A binder for this site on a cupin type-2 domain-containing protein had to satisfy two kinds of chemistry at once. Leucine, valine, proline and aromatic side chains offered nonpolar surface to cover, but they lay among charges and backbone polar groups, which are costly to remove from water unless they receive a partner.

The target sequence was: MSTEIGGKELKVIHGTQDPSTTTQTRGMTRKPGIDSNTVGASKIWLGHVTCDPNTLGPPHHHGEAETAAYVLKGQIRVYFGEDFKEFVDAGPGDFIFVPAHMPHIEGNVTGEPAEAVLSRGPDNIVINLDE

The starting design was a minibinder of 82 residues: MTVRRNGDLFEVVFYPVVEVGKDKMPLRVIGVMTLEETEKEFDKAIAEVPKKSKNPELQKKAIKILKEKKAEAVKKMKELLQ

Structure prediction before any mutation:
Amino acid sequence: MSTEIGGKELKVIHGTQDPSTTTQTRGMTRKPGIDSNTVGASKIWLGHVTCDPNTLGPPHHHGEAETAAYVLKGQIRVYFGEDFKEFVDAGPGDFIFVPAHMPHIEGNVTGEPAEAVLSRGPDNIVINLDE
Amino acid sequence: MTVRRNGDLFEVVFYPVVEVGKDKMPLRVIGVMTLEETEKEFDKAIAEVPKKSKNPELQKKAIKILKEKKAEAVKKMKELLQ
């Protein structure tokens, strides 16, 4: 029995208390866990995000990638639709799905920190609007 | 641009692209902010315009739009605060 399938190994990526010194969106920290760089994944991306209170990210979409999120703590708001007039709120235990190509803004409009697990397939694609 | 009241703060989303000919300048004022912080963010965006383009017509157009939208946002916020 091989310990590899298609050049990929079963692995655990251990979290750290102090993420690497990667560039981050102001007020949001995104930490990759499972991706092409960490484990050679070619069909999924999985990470952890934290979001400070009163923080909104830039408008963007994910191209061909679909996004799922699972909220661990606090509240995440996602704006969408024409002029980003629509929104949904998700709290601990809630799941968020963002279709491929859909422009949106996510953030935390509350006074408390928020955290979520974030997944994308096939890869972590982020396309900022008008850049 | 949208402005939505959230207690003593406002959710502000402003993200147009200003164009003159083939030259483009994206503008962003986005955040959850007080009225005063919103004014400061618009002022910062205005101050950054010369750094984003050397095209004087694009600069002028971008600054005009930012000033107009700053005034619109402040007016809306004052109405919401009463």

It met the target with three strands. On the first, binder N6 made a hydrogen bond to the backbone of target V109. On the second, binder E11 paired with target R77 and Y79, while binder V13 and Y15 covered nonpolar surface. The third stretched from the target's acidic D130 and E131 to its L56 and V109.

All structures and judgments of binding here came from prediction, and none was measured. Each step tested a mutation against the current lead, meaning the best design up to that point.

## Step 1: V32I

Binder V32, on the third strand, rested against target N54, L56 and V109. Lengthening it to isoleucine left predicted binding about the same, and valine stayed. Isoleucine kept those neighbors and also reached target T55, an example of an added contact bringing no evident benefit.

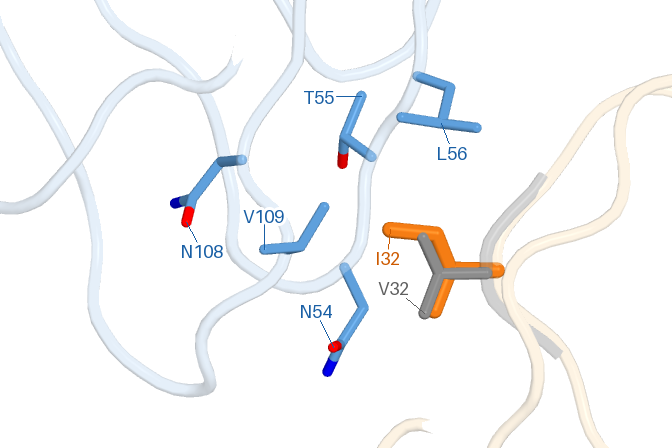
V32I is shown with the old side chain in gray, the new one in orange, and target N54, T55, L56 and V109 in blue. Only one of the repeated predictions is pictured each time, with dashes for its possible hydrogen bonds; the discussion ignores those that don't recur across predictions.

## Step 2: N6F

Phenylalanine replaced binder N6, the first-strand residue hydrogen-bonded to the backbone of target V109. The result was a far poorer predicted binder and was discarded. Its position on the target could not be modelled reliably, so any explanation is an inference: the ring could not supply the amide's hydrogen bond, and it may also have been too bulky.

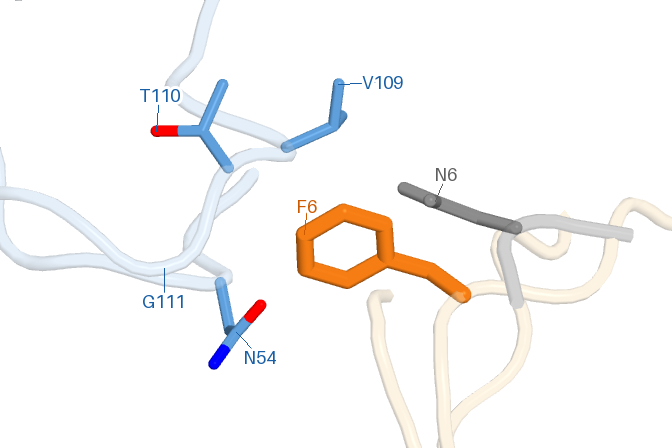
N6F is shown beside target N54, V109, T110 and G111.

## Step 3: I30D

On the third strand, binder I30 lay against target L56 and P59. Changing it to aspartate was predicted to diminish binding, so isoleucine remained. No dependable bound arrangement emerged. A carboxylate facing those nonpolar side chains would probably have given up water without receiving anything in return.

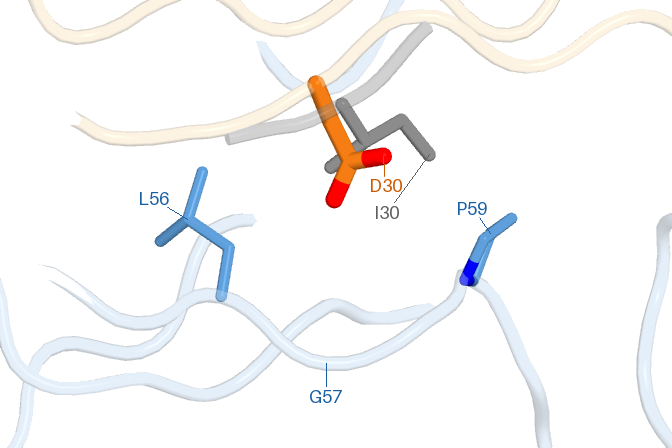
I30D appears with target L56, G57 and P59.

## Step 4: N6K

Binder N6, with its hydrogen bond to the target V109 backbone, was changed to lysine. This variant was far inferior by the score and was dropped. Its placement on the target was uncertain. Lysine can donate hydrogen bonds, but its charged tip sits on a much longer chain, which likely could not reproduce the geometry of asparagine.

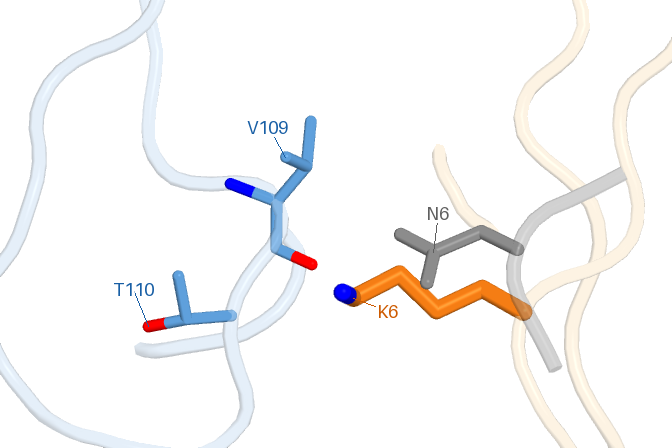
N6K is drawn next to target V109 and T110.

## Step 5: K40E

Binder K40, in the first helix, had no lasting contact with the target. Reversing its charge with glutamate made little difference to predicted binding, and the current lead stood. Glutamate found no target partner either, so the position was presumably too remote for its charge to matter.

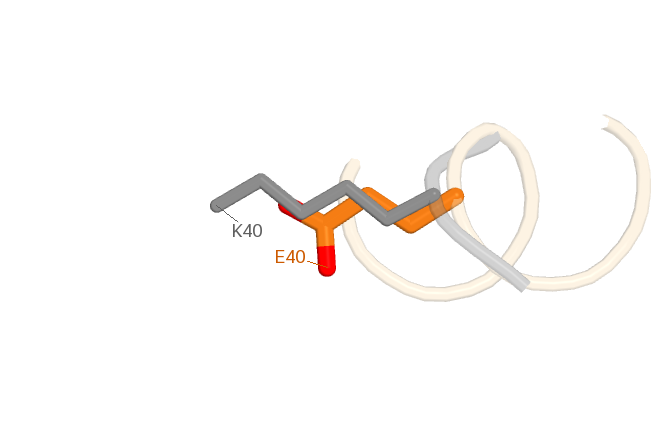
K40E is shown with no target residue near enough to draw.

## Step 6: R28K

Lysine replaced third-strand binder R28, which hydrogen-bonded to the backbone of target L129 and formed a salt bridge with target E131. The two designs were about level by the score, and arginine was retained. Lysine instead lay against target D130 and formed a salt bridge there, suggesting that arginine's particular pairings were dispensable.

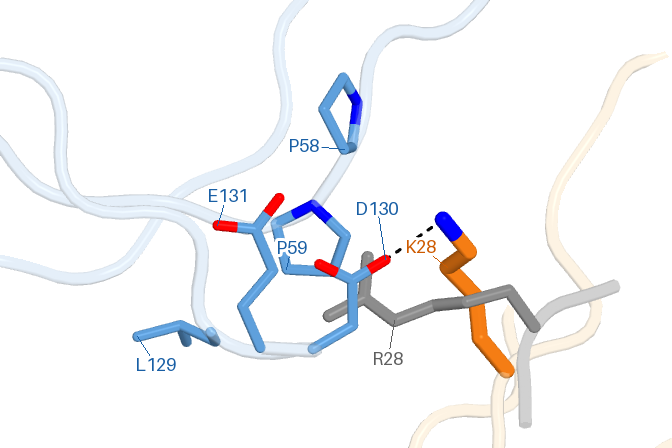
R28K appears among target P58, P59, L129, D130 and E131.

## Step 7: Y15F

Binder Y15, on the second strand, touched target P59 and F84, and mutation to phenylalanine removed only its hydroxyl. This was predicted to boost binding, and the variant became the current lead.

The ring kept both neighbors and added target L129 and D130, while binder R28 gained contact with target P58. A hydroxyl is expensive to bury without a hydrogen-bond partner, so its removal may have let the ring settle more fully against the target.

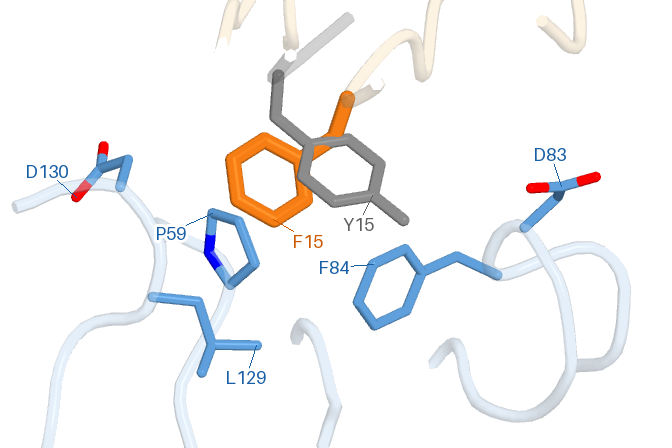
Y15F is shown with target P59, F84, L129 and D130.

## Step 8: L35K

Lysine took the place of binder L35, a first-helix residue that did not consistently touch the target. Predicted binding was essentially unchanged, and the mutation was not kept. Lysine likewise stayed off the interface. Elsewhere, binder V13 traded target Y79 for F84, apparently without consequence.

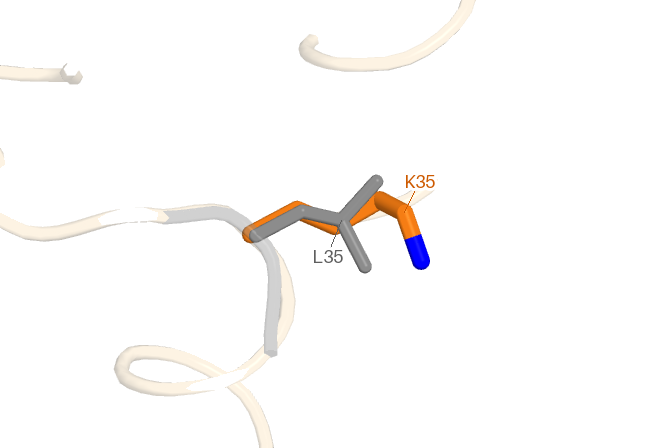
L35K is pictured with no target residue within drawing range.

## Step 9: I30V

Binder I30, in contact with target L56 and P59, was shortened to valine. The variant was a comparable predicted binder, so the current lead kept isoleucine. Valine touched target L56 and I105, and binder V13 picked up target F84. Taken with the aspartate result, this suggested that nonpolar character mattered more here than exact size.

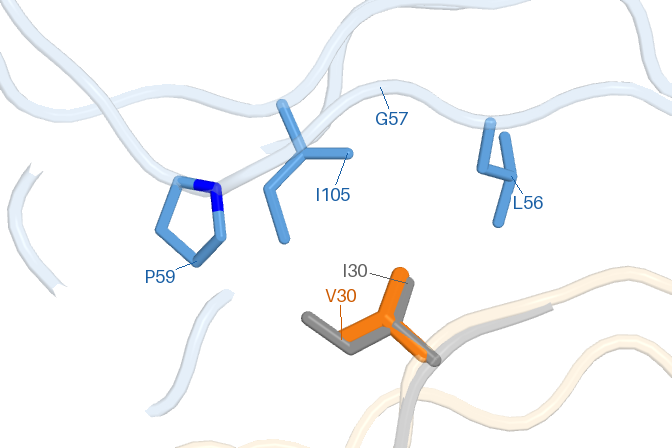
I30V is drawn with target L56, G57, P59 and I105.

## Step 10: R28Y

In the current lead, binder R28 lay along target P58, P59 and D130, with a salt bridge to the last. Substituting tyrosine gave a near tie by the score, and arginine stayed. The ring covered the same residues without the salt bridge, while binder V13 and I30 gained target F84 and I105, respectively. Either the charge pair contributed little, as is common near solvent, or the new contacts offset its loss.

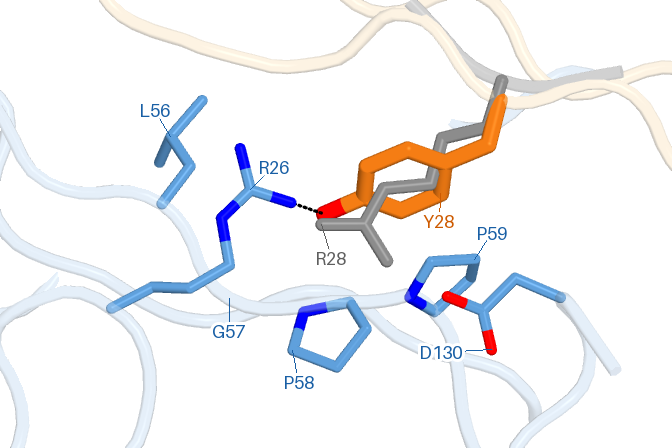
R28Y appears with nearby target residues including P58, P59 and D130.

## Step 11: R4Y

On the first strand, binder R4 leaned on target F87. Tyrosine in its place made a poorer predicted binder and was not adopted. It also touched F87, so the contacts did not explain the decline. Placing one aromatic ring beside another was no guarantee of a gain.

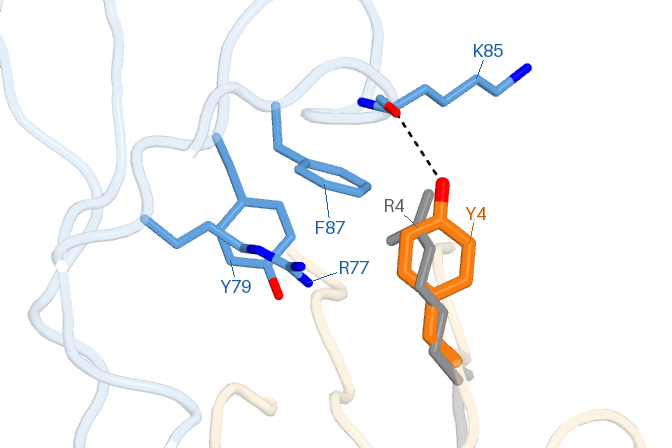
R4Y is shown near target R77, Y79, K85 and F87.

## Step 12: V32M

Methionine was tried in place of binder V32, the neighbor of target N54, L56 and V109. Predicted binding hardly moved, leaving the current lead as it was. Methionine kept N54 and V109 but lost L56. Since isoleucine had also been neutral, the position seemed to accept nonpolar side chains of several shapes.

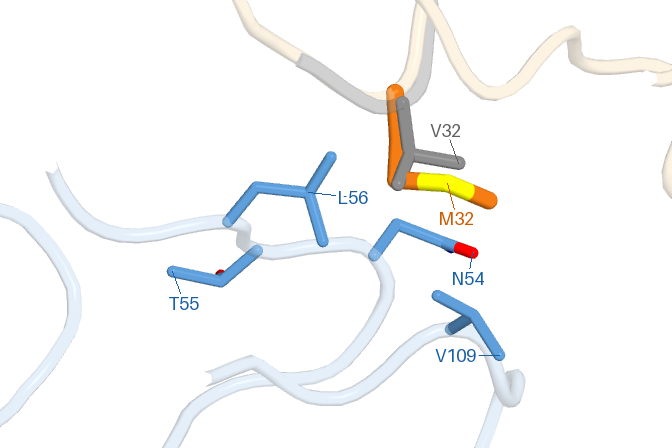
V32M is pictured beside target N54, T55, L56 and V109.

## Step 13: N6Y

Tyrosine replaced binder N6, the hydrogen-bond partner of the target V109 backbone. The mutation was predicted to diminish binding sharply and was rejected. The modelled complex was too uncertain for contacts to be read. Phenylalanine, lysine and tyrosine are all larger than asparagine and all lack its amide, so crowding, loss of the hydrogen bond or both could have been responsible.

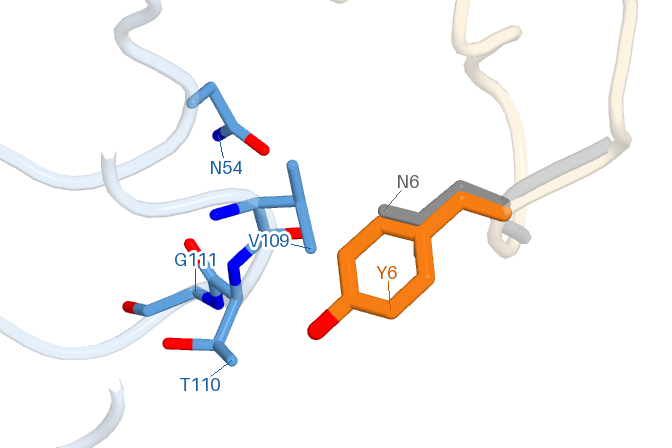
N6Y appears with target N54, V109, T110 and G111.

## Step 14: L9R

Binder L9, on the second strand, touched target N54. With arginine there, the design was neither clearly superior nor inferior by the score, and leucine was kept. Arginine still met N54, while binder V13 shifted from target Y79 to F84 and binder R28 lost target P58. The position was probably open enough for the charge to stay hydrated.

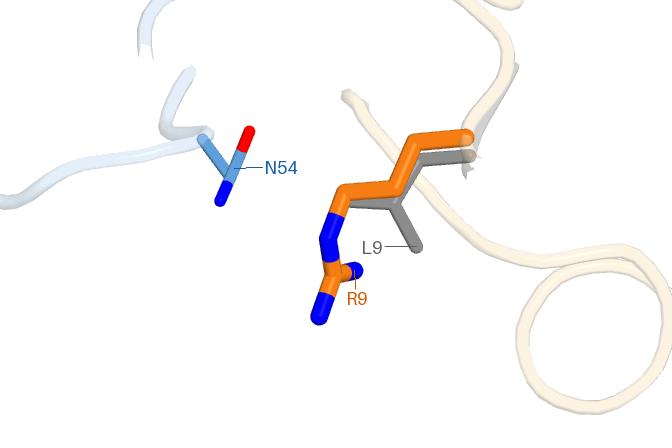
L9R is drawn alongside target N54.

## Step 15: R28P

Binder R28, which contacted target P58 and P59 and formed a salt bridge with target D130, was changed to proline. The variant was superior by the score and became the current lead, now carrying Y15F+R28P.

Proline touched only D130, with no salt bridge, and binder I30 gained target I105. Lysine and tyrosine had both been neutral, so simply removing arginine was an unlikely explanation. Proline restricts the backbone, and it may have held this part of the third strand in a shape that suited the target.

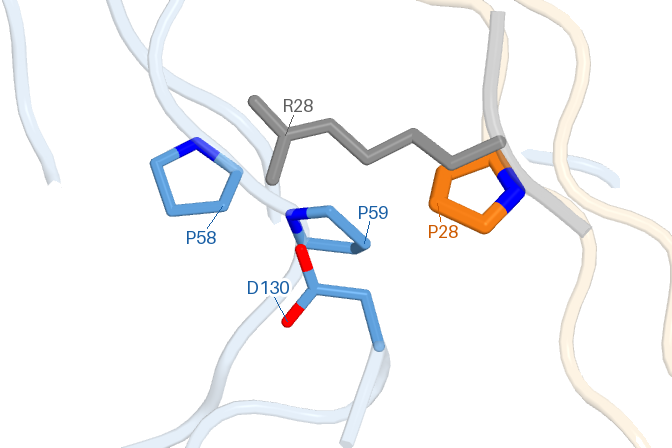
R28P is shown with target P58, P59 and D130.

## Step 16: P16E

Glutamate replaced binder P16, a second-strand residue with no persistent target contact. This produced a better predicted binder, and the current lead became Y15F+P16E+R28P.

Glutamate had no regular target partner either, so the contacts offered no explanation. One possibility was an effect within the binder: replacing proline restores a backbone NH and some freedom of rotation, which may have helped the strand beside F15.

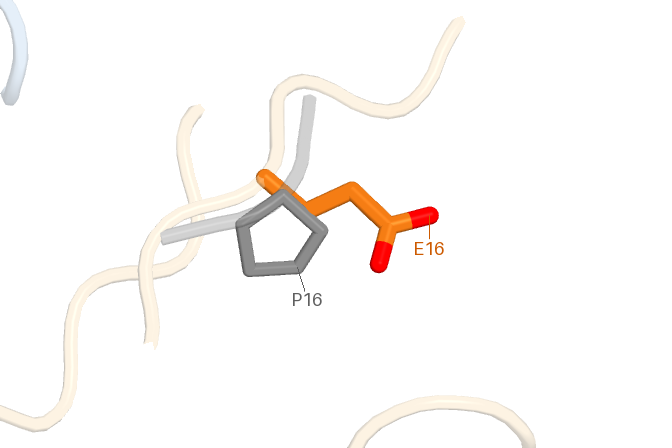
P16E is displayed with no target residue close enough to include.

## Step 17: P26F

Binder P26, on the third strand, sat against target D130. Exchanging it for phenylalanine made the design far inferior by the score, and proline was retained. The ring reached target L129, D130 and E131, so broader contact accompanied a large predicted loss. It may have shielded acidic groups from water, or the strand may have depended on proline's constraint.

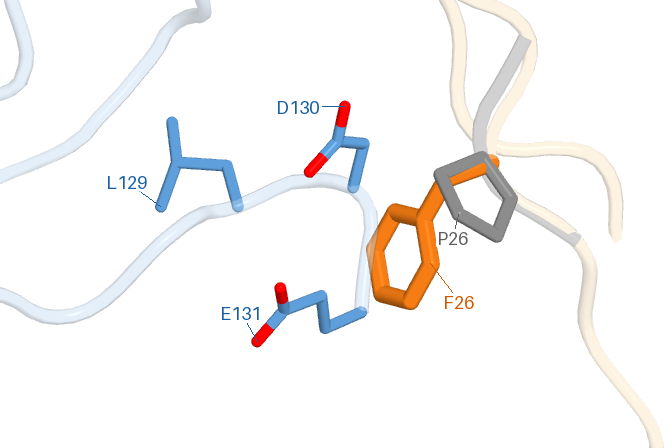
P26F appears beside target L129, D130 and E131.

## The final design

The best design overall carried Y15F+P16E+R28P. It was a far better predicted binder than the starting design, and its interface was modelled with confidence.

Its sequence was: MTVRRNGDLFEVVFFEVVEVGKDKMPLPVIGVMTLEETEKEFDKAIAEVPKKSKNPELQKKAIKILKEKKAEAVKKMKELLQ

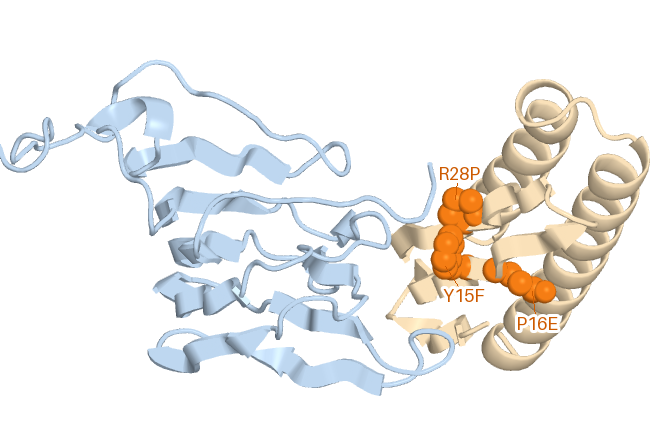
The whole final complex is shown with the target in pale blue, the binder in pale orange and the side chains changed by Y15F+P16E+R28P as orange spheres.

## What the predictions favored

The predictions favored nonpolar side chains over the target's nonpolar surface. At binder position 15, facing target P59, F84 and L129, phenylalanine was preferred to tyrosine. Position 30, over target L56, accepted isoleucine or valine, and position 32, by target N54 and V109, accepted valine, isoleucine or methionine.

Among the polar contacts, the clearest preference was for asparagine at binder position 6, hydrogen-bonded to the target V109 backbone. Arginine was favored over tyrosine at position 4, beside target F87. Binder E11 kept its salt bridge to target R77 and its hydrogen bond to target Y79, and binder V13 ended against that same tyrosine, but neither was mutated, so their importance remained untested.

Near target D130, the predictions favored proline at binder positions 26 and 28, with no need for a positive charge at 28. That preference was local, since glutamate was favored over proline at position 16, off the interface. Positions 9, 35 and 40 tolerated the one charged substitution tried at each. The choices to avoid, by these predictions, were a long or aromatic side chain at position 6, aspartate at 30, tyrosine at 4 and phenylalanine at 26.